The target was leucine rich repeat containing 20, from the fish group Otophysi.

Target sequence: METDGGGRGERRPENKRHHGRGERLAGQGPSTPRDCYRDLSDCGLVSFPDGVFKMIRSCTDNIHKISLANNQIKALSNKFFVTFTQLREVDLQGNVLSTLPEAVGNMEHLVSINLSKNKLTVFPERLTDVSSLQHISVEGNQITELPMEKLSLMPSLRSLDVRCNPLTADAVSFSHHFTLLT

The binder was a nanobody that began as: QVQLVESGGGLVQPGGSLRLSCAASGFTSSIAAMAWFRQAPGKEREGVSWLSLRDGSTTYVDSVKDRFTISRHNANNTVYLQMNMLKPEDTAIYYCAAGRDLLLLLVESNKNYWGQGTQVTVSS

The site ran from a strand bearing target Arg38, through a loop containing Leu40, Cys43 and Pro49, into a helix presenting Val52, Met55 and Ile56. Numbering is sequential along each chain and follows no antibody scheme. All structures and binding changes were computed rather than measured.

In the starting design, the first parent, CDR3 laid Leu103, Leu104, Leu106 and Val107 across this largely hydrophobic surface. Binder Asp101 formed a salt bridge with target Arg38, while Trp50 and Thr59 of CDR2 rested against target Met55.

The first variant was D101S/L102V. Relative to the parent, its predicted affinity was lowered. Binder Asp101 had paired with target Arg38 and touched Leu40, whereas binder Leu102 had only grazed target Cys59. The variant could not be placed reliably on the target. Loss of the charge pair was a plausible cause, although neither mutation was tested alone.

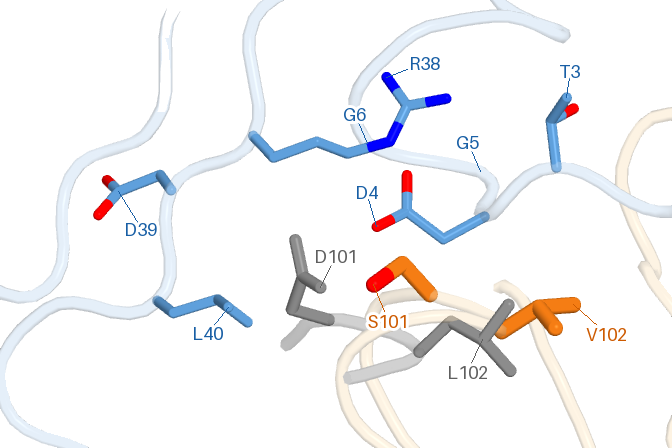
D101S/L102V near target Arg38, Asp39 and Leu40, with old side chains in gray, new ones in orange and target residues in blue. Only one of the repeated predictions is pictured each time, with dashes for its possible hydrogen bonds; the text counts only contacts that most of the models share.

With V107I/K111Q, modelled affinity was about maintained. In a shifted pose, the larger binder Ile107 reached target Leu45 and Phe48 as well as Pro49, and binder Gln111 lay against target Cys43 as the lysine had. The added hydrophobic contact brought no evident net benefit, so the parent stayed.

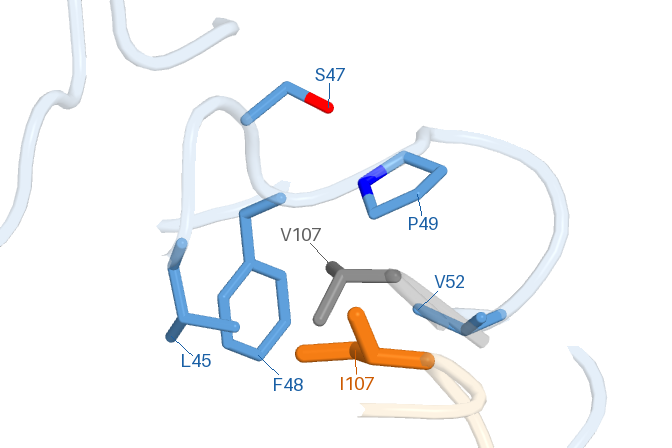
V107I beside target Leu45, Phe48 and Pro49.

Introducing D101L/L102K lowered the binder's expected affinity. Leucine could not replace the charge that binder Asp101 had offered target Arg38, and lysine added a positive charge next door. No dependable pose emerged, but a more positive CDR3 seemed a poor match for that arginine.

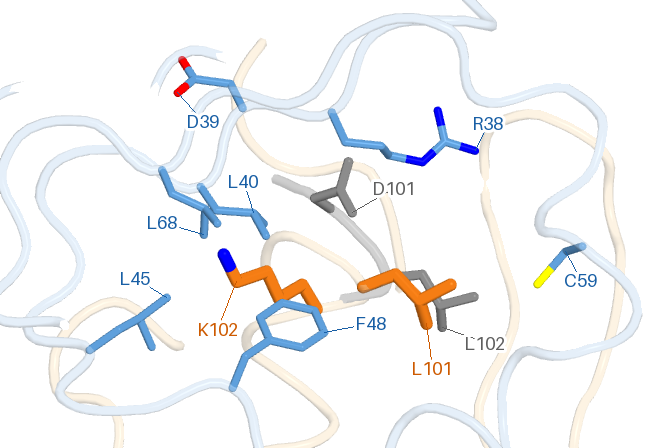
D101L/L102K laid onto the parent's pose, with target Arg38, Leu40 and Cys59.

The R100H/D101Y variant showed diminished binding in the prediction. Binder Arg100 had hydrogen-bonded to the backbone of target Asp39 and Ser41, beside the salt bridge from binder Asp101. Replacing both probably weakened this polar edge of the interface, though the new pose was too uncertain to interpret.

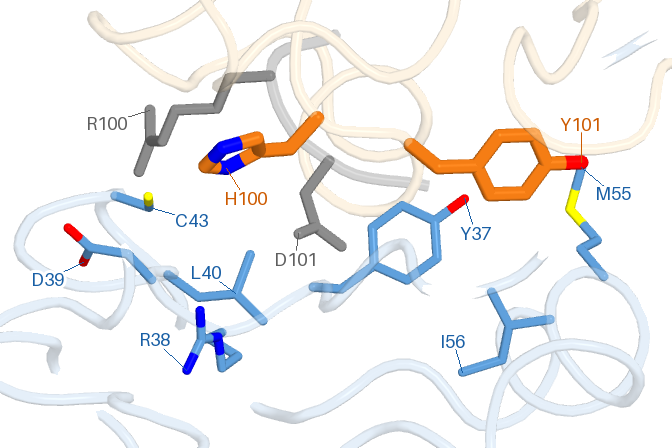
R100H/D101Y with target Arg38, Asp39 and Leu40.

Following I31P/S109D, the complex was predicted to be less stable. Ile31 in CDR1 had made no lasting contact, while binder Ser109 had hydrogen-bonded to the backbone of target Cys43. Aspartate lacks serine's hydroxyl donor, and proline could have distorted CDR1. Without a trustworthy pose, either explanation remained open.

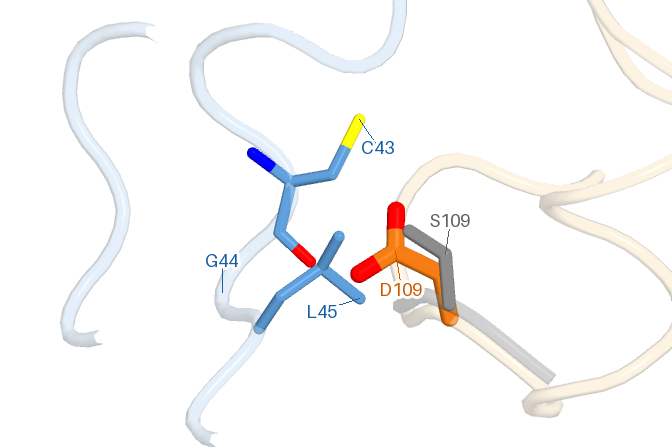
S109D laid onto the parent's pose beside target Cys43, Gly44 and Leu45.

For W50R/L106A, computed affinity fell below the parent's. Binder Trp50 and Leu106 had both covered target Met55, with the leucine also reaching Val52 and Ile56. No clear binding mode remained. A charged residue and a very short one presumably left this hydrophobic face of the helix poorly covered.

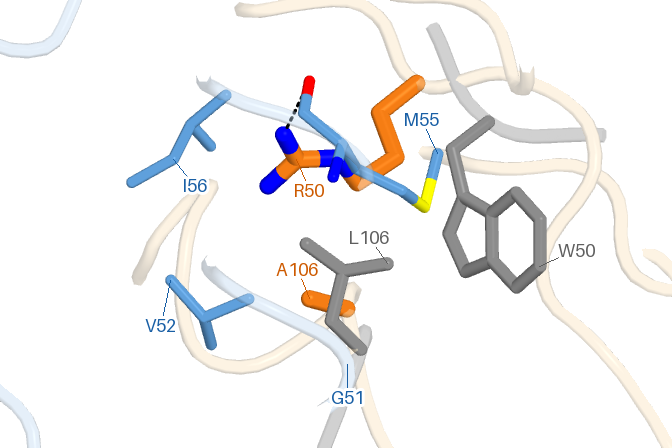
W50R/L106A with target Val52, Met55 and Ile56.

Next came R100H/L103Y, and predicted affinity worsened. Binder Leu103 had sat among target Arg38, Leu40, Ile56 and Phe84, where a bulkier, more polar tyrosine may not have fitted. The arginine that bonded to the target backbone was replaced too, and the variant's placement was uncertain, so the cause could not be assigned.

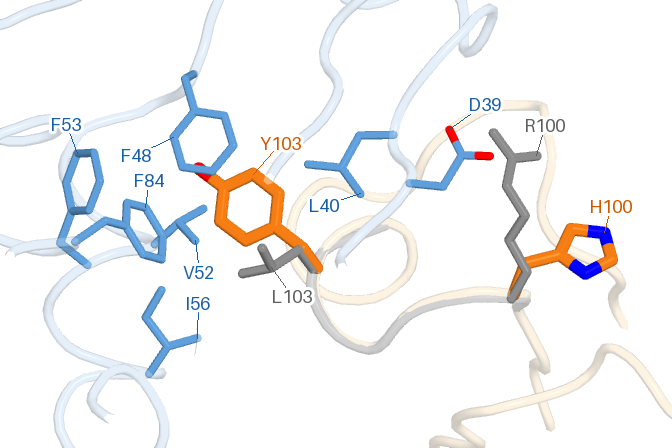
R100H/L103Y laid onto the parent's pose, with target Asp39, Leu40, Ile56 and Phe84.

Introducing R100S alone kept modelled affinity about level. Binder Ser100 gave up the hydrogen bonds to target Asp39 and Ser41. As the pose moved, binder Lys111 took up the Ser41 backbone, and binder Ser109 and Asn110 settled against target Cys43, although Ser109 lost its hydrogen bond. Arg100 thus appeared dispensable, perhaps because other residues compensated. The mutation was not carried forward.

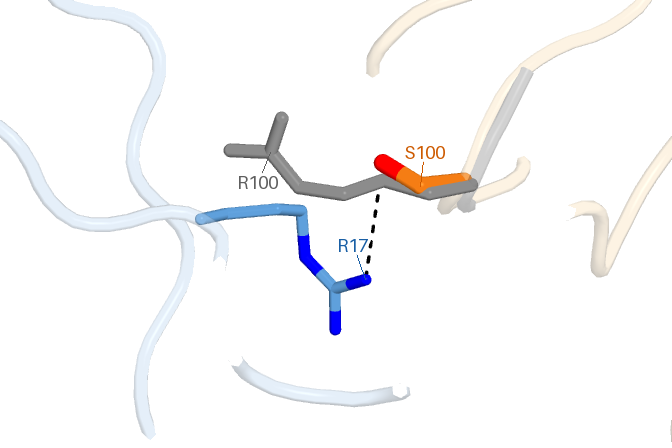
R100S with target Arg17, the parent laid onto the variant's pose.

The L51E/E108G variant had enhanced predicted binding. Neither position, in CDR2 and CDR3 respectively, held a steady target contact before or after, so the effect was probably indirect, perhaps through glycine's backbone freedom. In the new pose, binder framework residue Asp62 formed a salt bridge with target Lys54, and binder Glu44 met target Val46. Binder Arg54 no longer sat near the like charge of target Arg38, while binder Arg100 lost its hydrogen bonds. This variant became the parent.

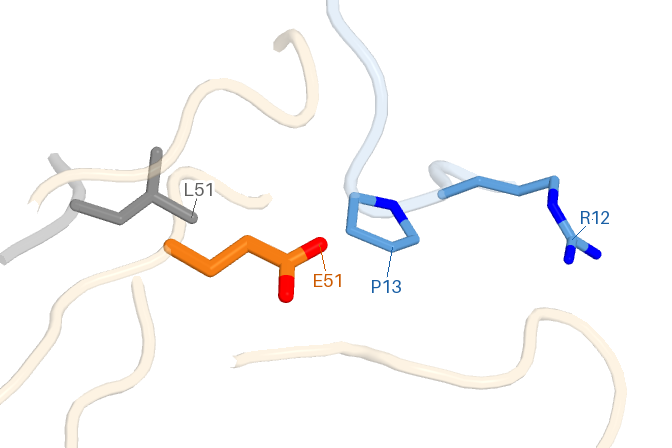
L51E with target Arg12 and Pro13.

Following W50S/R54G, the modelled complex was more stable. Binder Ser50 gave up the tryptophan's contact with target Met55, and binder position 54 had no steady contact in either form. The pose shifted again, restoring the salt bridge from binder Asp101 to target Arg38 and parting binder Glu44 from target Val46. A less bulky, less positive CDR2 may have let CDR3 seat better. Both mutations were carried forward.

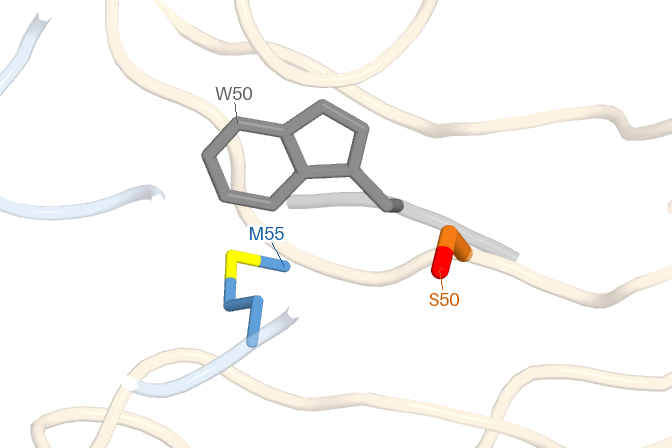
W50S beside target Met55.

Against this new parent, N110L lowered predicted affinity. Binder Asn110 had both nestled against target Cys43 and shared a backbone-to-backbone hydrogen bond with it. Leucine kept the bond but lost the packing as the pose moved, suggesting that the small polar amide suited this edge better.

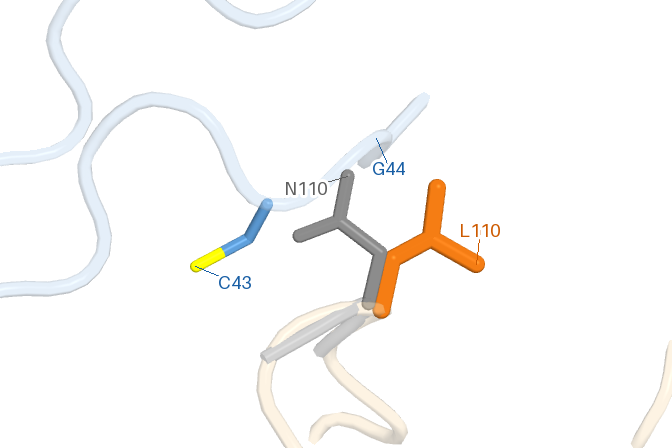
N110L near target Cys43 and Gly44, the parent laid onto the variant's pose.

With D101H/V107A, computed affinity worsened sharply. The mutations removed the acid facing target Arg38 and shortened a valine that by now covered target Leu45, Phe48 and Pro49. No reliable pose was found, plausibly because two separate anchors were weakened together.

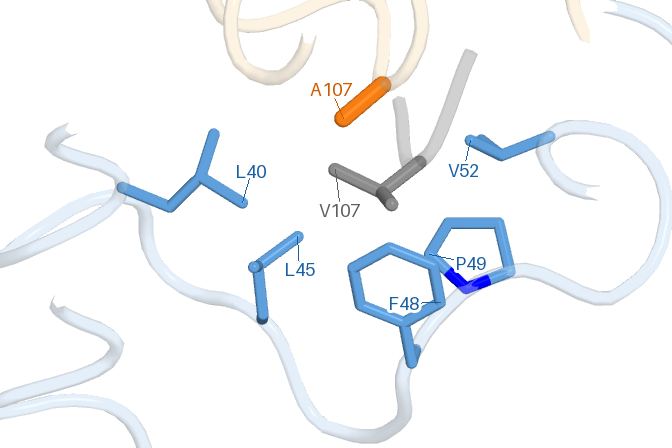
V107A with target Leu45, Phe48 and Pro49.

Introducing L103V greatly raised the binder's predicted affinity. Valine kept the leucine's contacts with target Arg38, Leu40 and Ile56 and added Cys59. In the adjusted pose, binder Asp101 packed against target Arg38 and binder Leu102 against target Cys59, although binder Leu106 left target Val52. The shorter side chain probably let the loop settle closer, drawing its neighbours onto the surface. This variant became the parent.

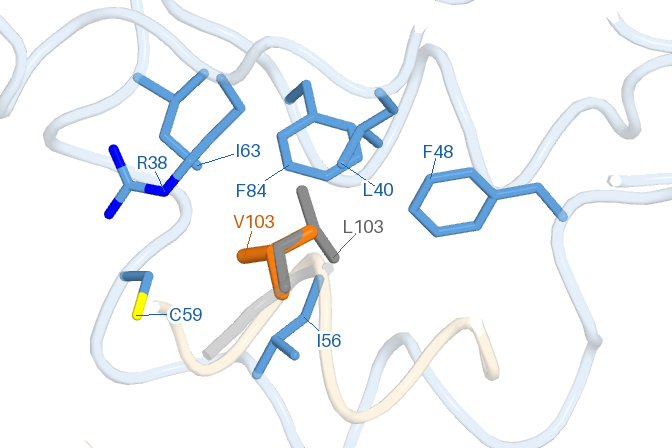
L103V among target Arg38, Leu40, Ile56 and Cys59.

In the S50L/N110T variant, expected binding was greatly diminished. Binder Ser50 had only brushed target Met55, while binder Asn110 had held target Cys43 through packing and a backbone hydrogen bond. Renewed bulk in CDR2 or a β-branched threonine in CDR3 could have disturbed the fit, but the pose was too doubtful to tell.

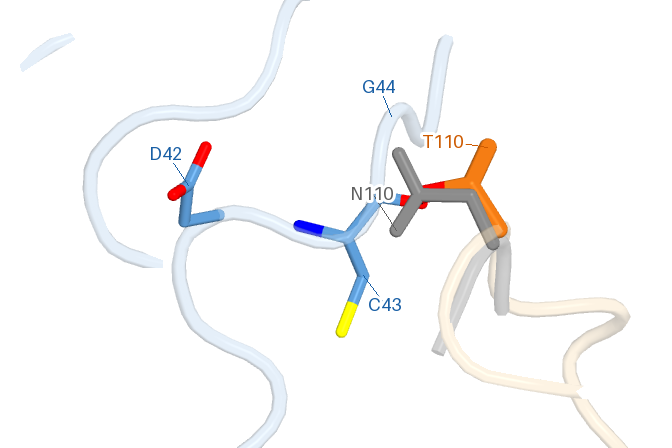
N110T beside target Asp42, Cys43 and Gly44.

Following L104G, the complex was computed to be less stable. Binder Leu104 had leaned on target Leu40, which glycine scarcely reached. Packing also disappeared between binder Asp62 and target Lys54, and between binder Asp101 and target Arg38. The leucine seemed both to cover a hydrophobic residue and to steady the wider interface.

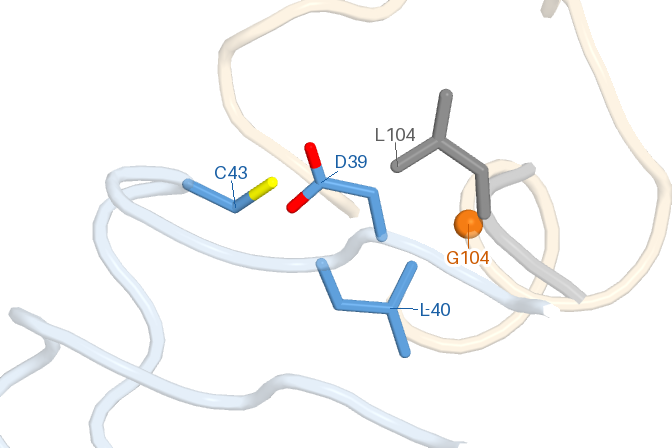
L104G with target Asp39, Leu40 and Cys43.

For L106I, predicted affinity fell far below the parent's. Isoleucine retained target Met55 and Ile56 and even added Val52. However, binder Leu102 lost target Ile56 and Cys59, and binder Val103 also lost Ile56. Moving the side-chain branch nearer the backbone may have lifted these neighbours off the helix, outweighing the local gain.

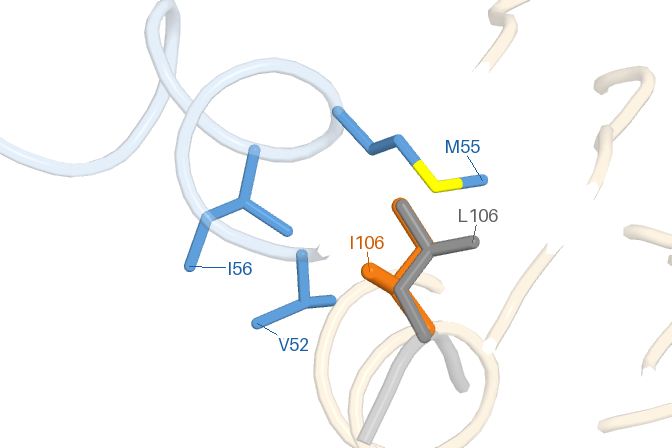
L106I against target Val52, Met55 and Ile56.

The best design overall carried W50S/L51E/R54G/L103V/E108G. Its interface was modelled with confidence, and its predicted binding was far better than the starting design's.

Final sequence: QVQLVESGGGLVQPGGSLRLSCAASGFTSSIAAMAWFRQAPGKEREGVSSESLGDGSTTYVDSVKDRFTISRHNANNTVYLQMNMLKPEDTAIYYCAAGRDLVLLLVGSNKNYWGQGTQVTVSS

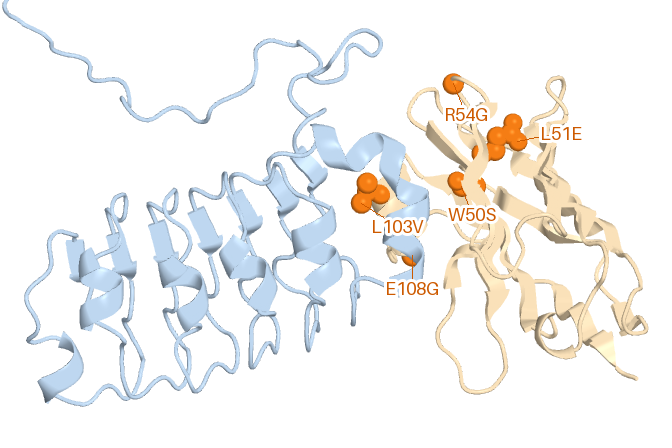
The whole final complex, with the target in pale blue, the binder in pale orange and side chains that differ from the start as orange spheres.

Against this target, the predictions favored an aliphatic CDR3 of closely matched shape. That meant a compact Val103 among target Arg38, Leu40, Ile56 and Cys59, binder Leu102 and Leu106 on the helix, binder Leu104 over target Leu40, and binder Val107 against target Leu45 and Phe48. Around this core, the favored design paired binder Asp101 with target Arg38 and binder Asp62 with target Lys54, while binder Ser109, Asn110 and Lys111 held the loop around target Cys43. Small residues at binder positions 50 and 54 were favored as a pair, as were Glu51 and Gly108.

The predictions argued against glycine at binder position 104, isoleucine at 106 and leucine at 110. Every variant that replaced binder Asp101 also fared worse, though always alongside a second mutation, so that acid appeared worth keeping. An extra contact at one position was no guarantee of benefit, and the largest predicted gain came from a smaller side chain whose neighbours then packed more fully.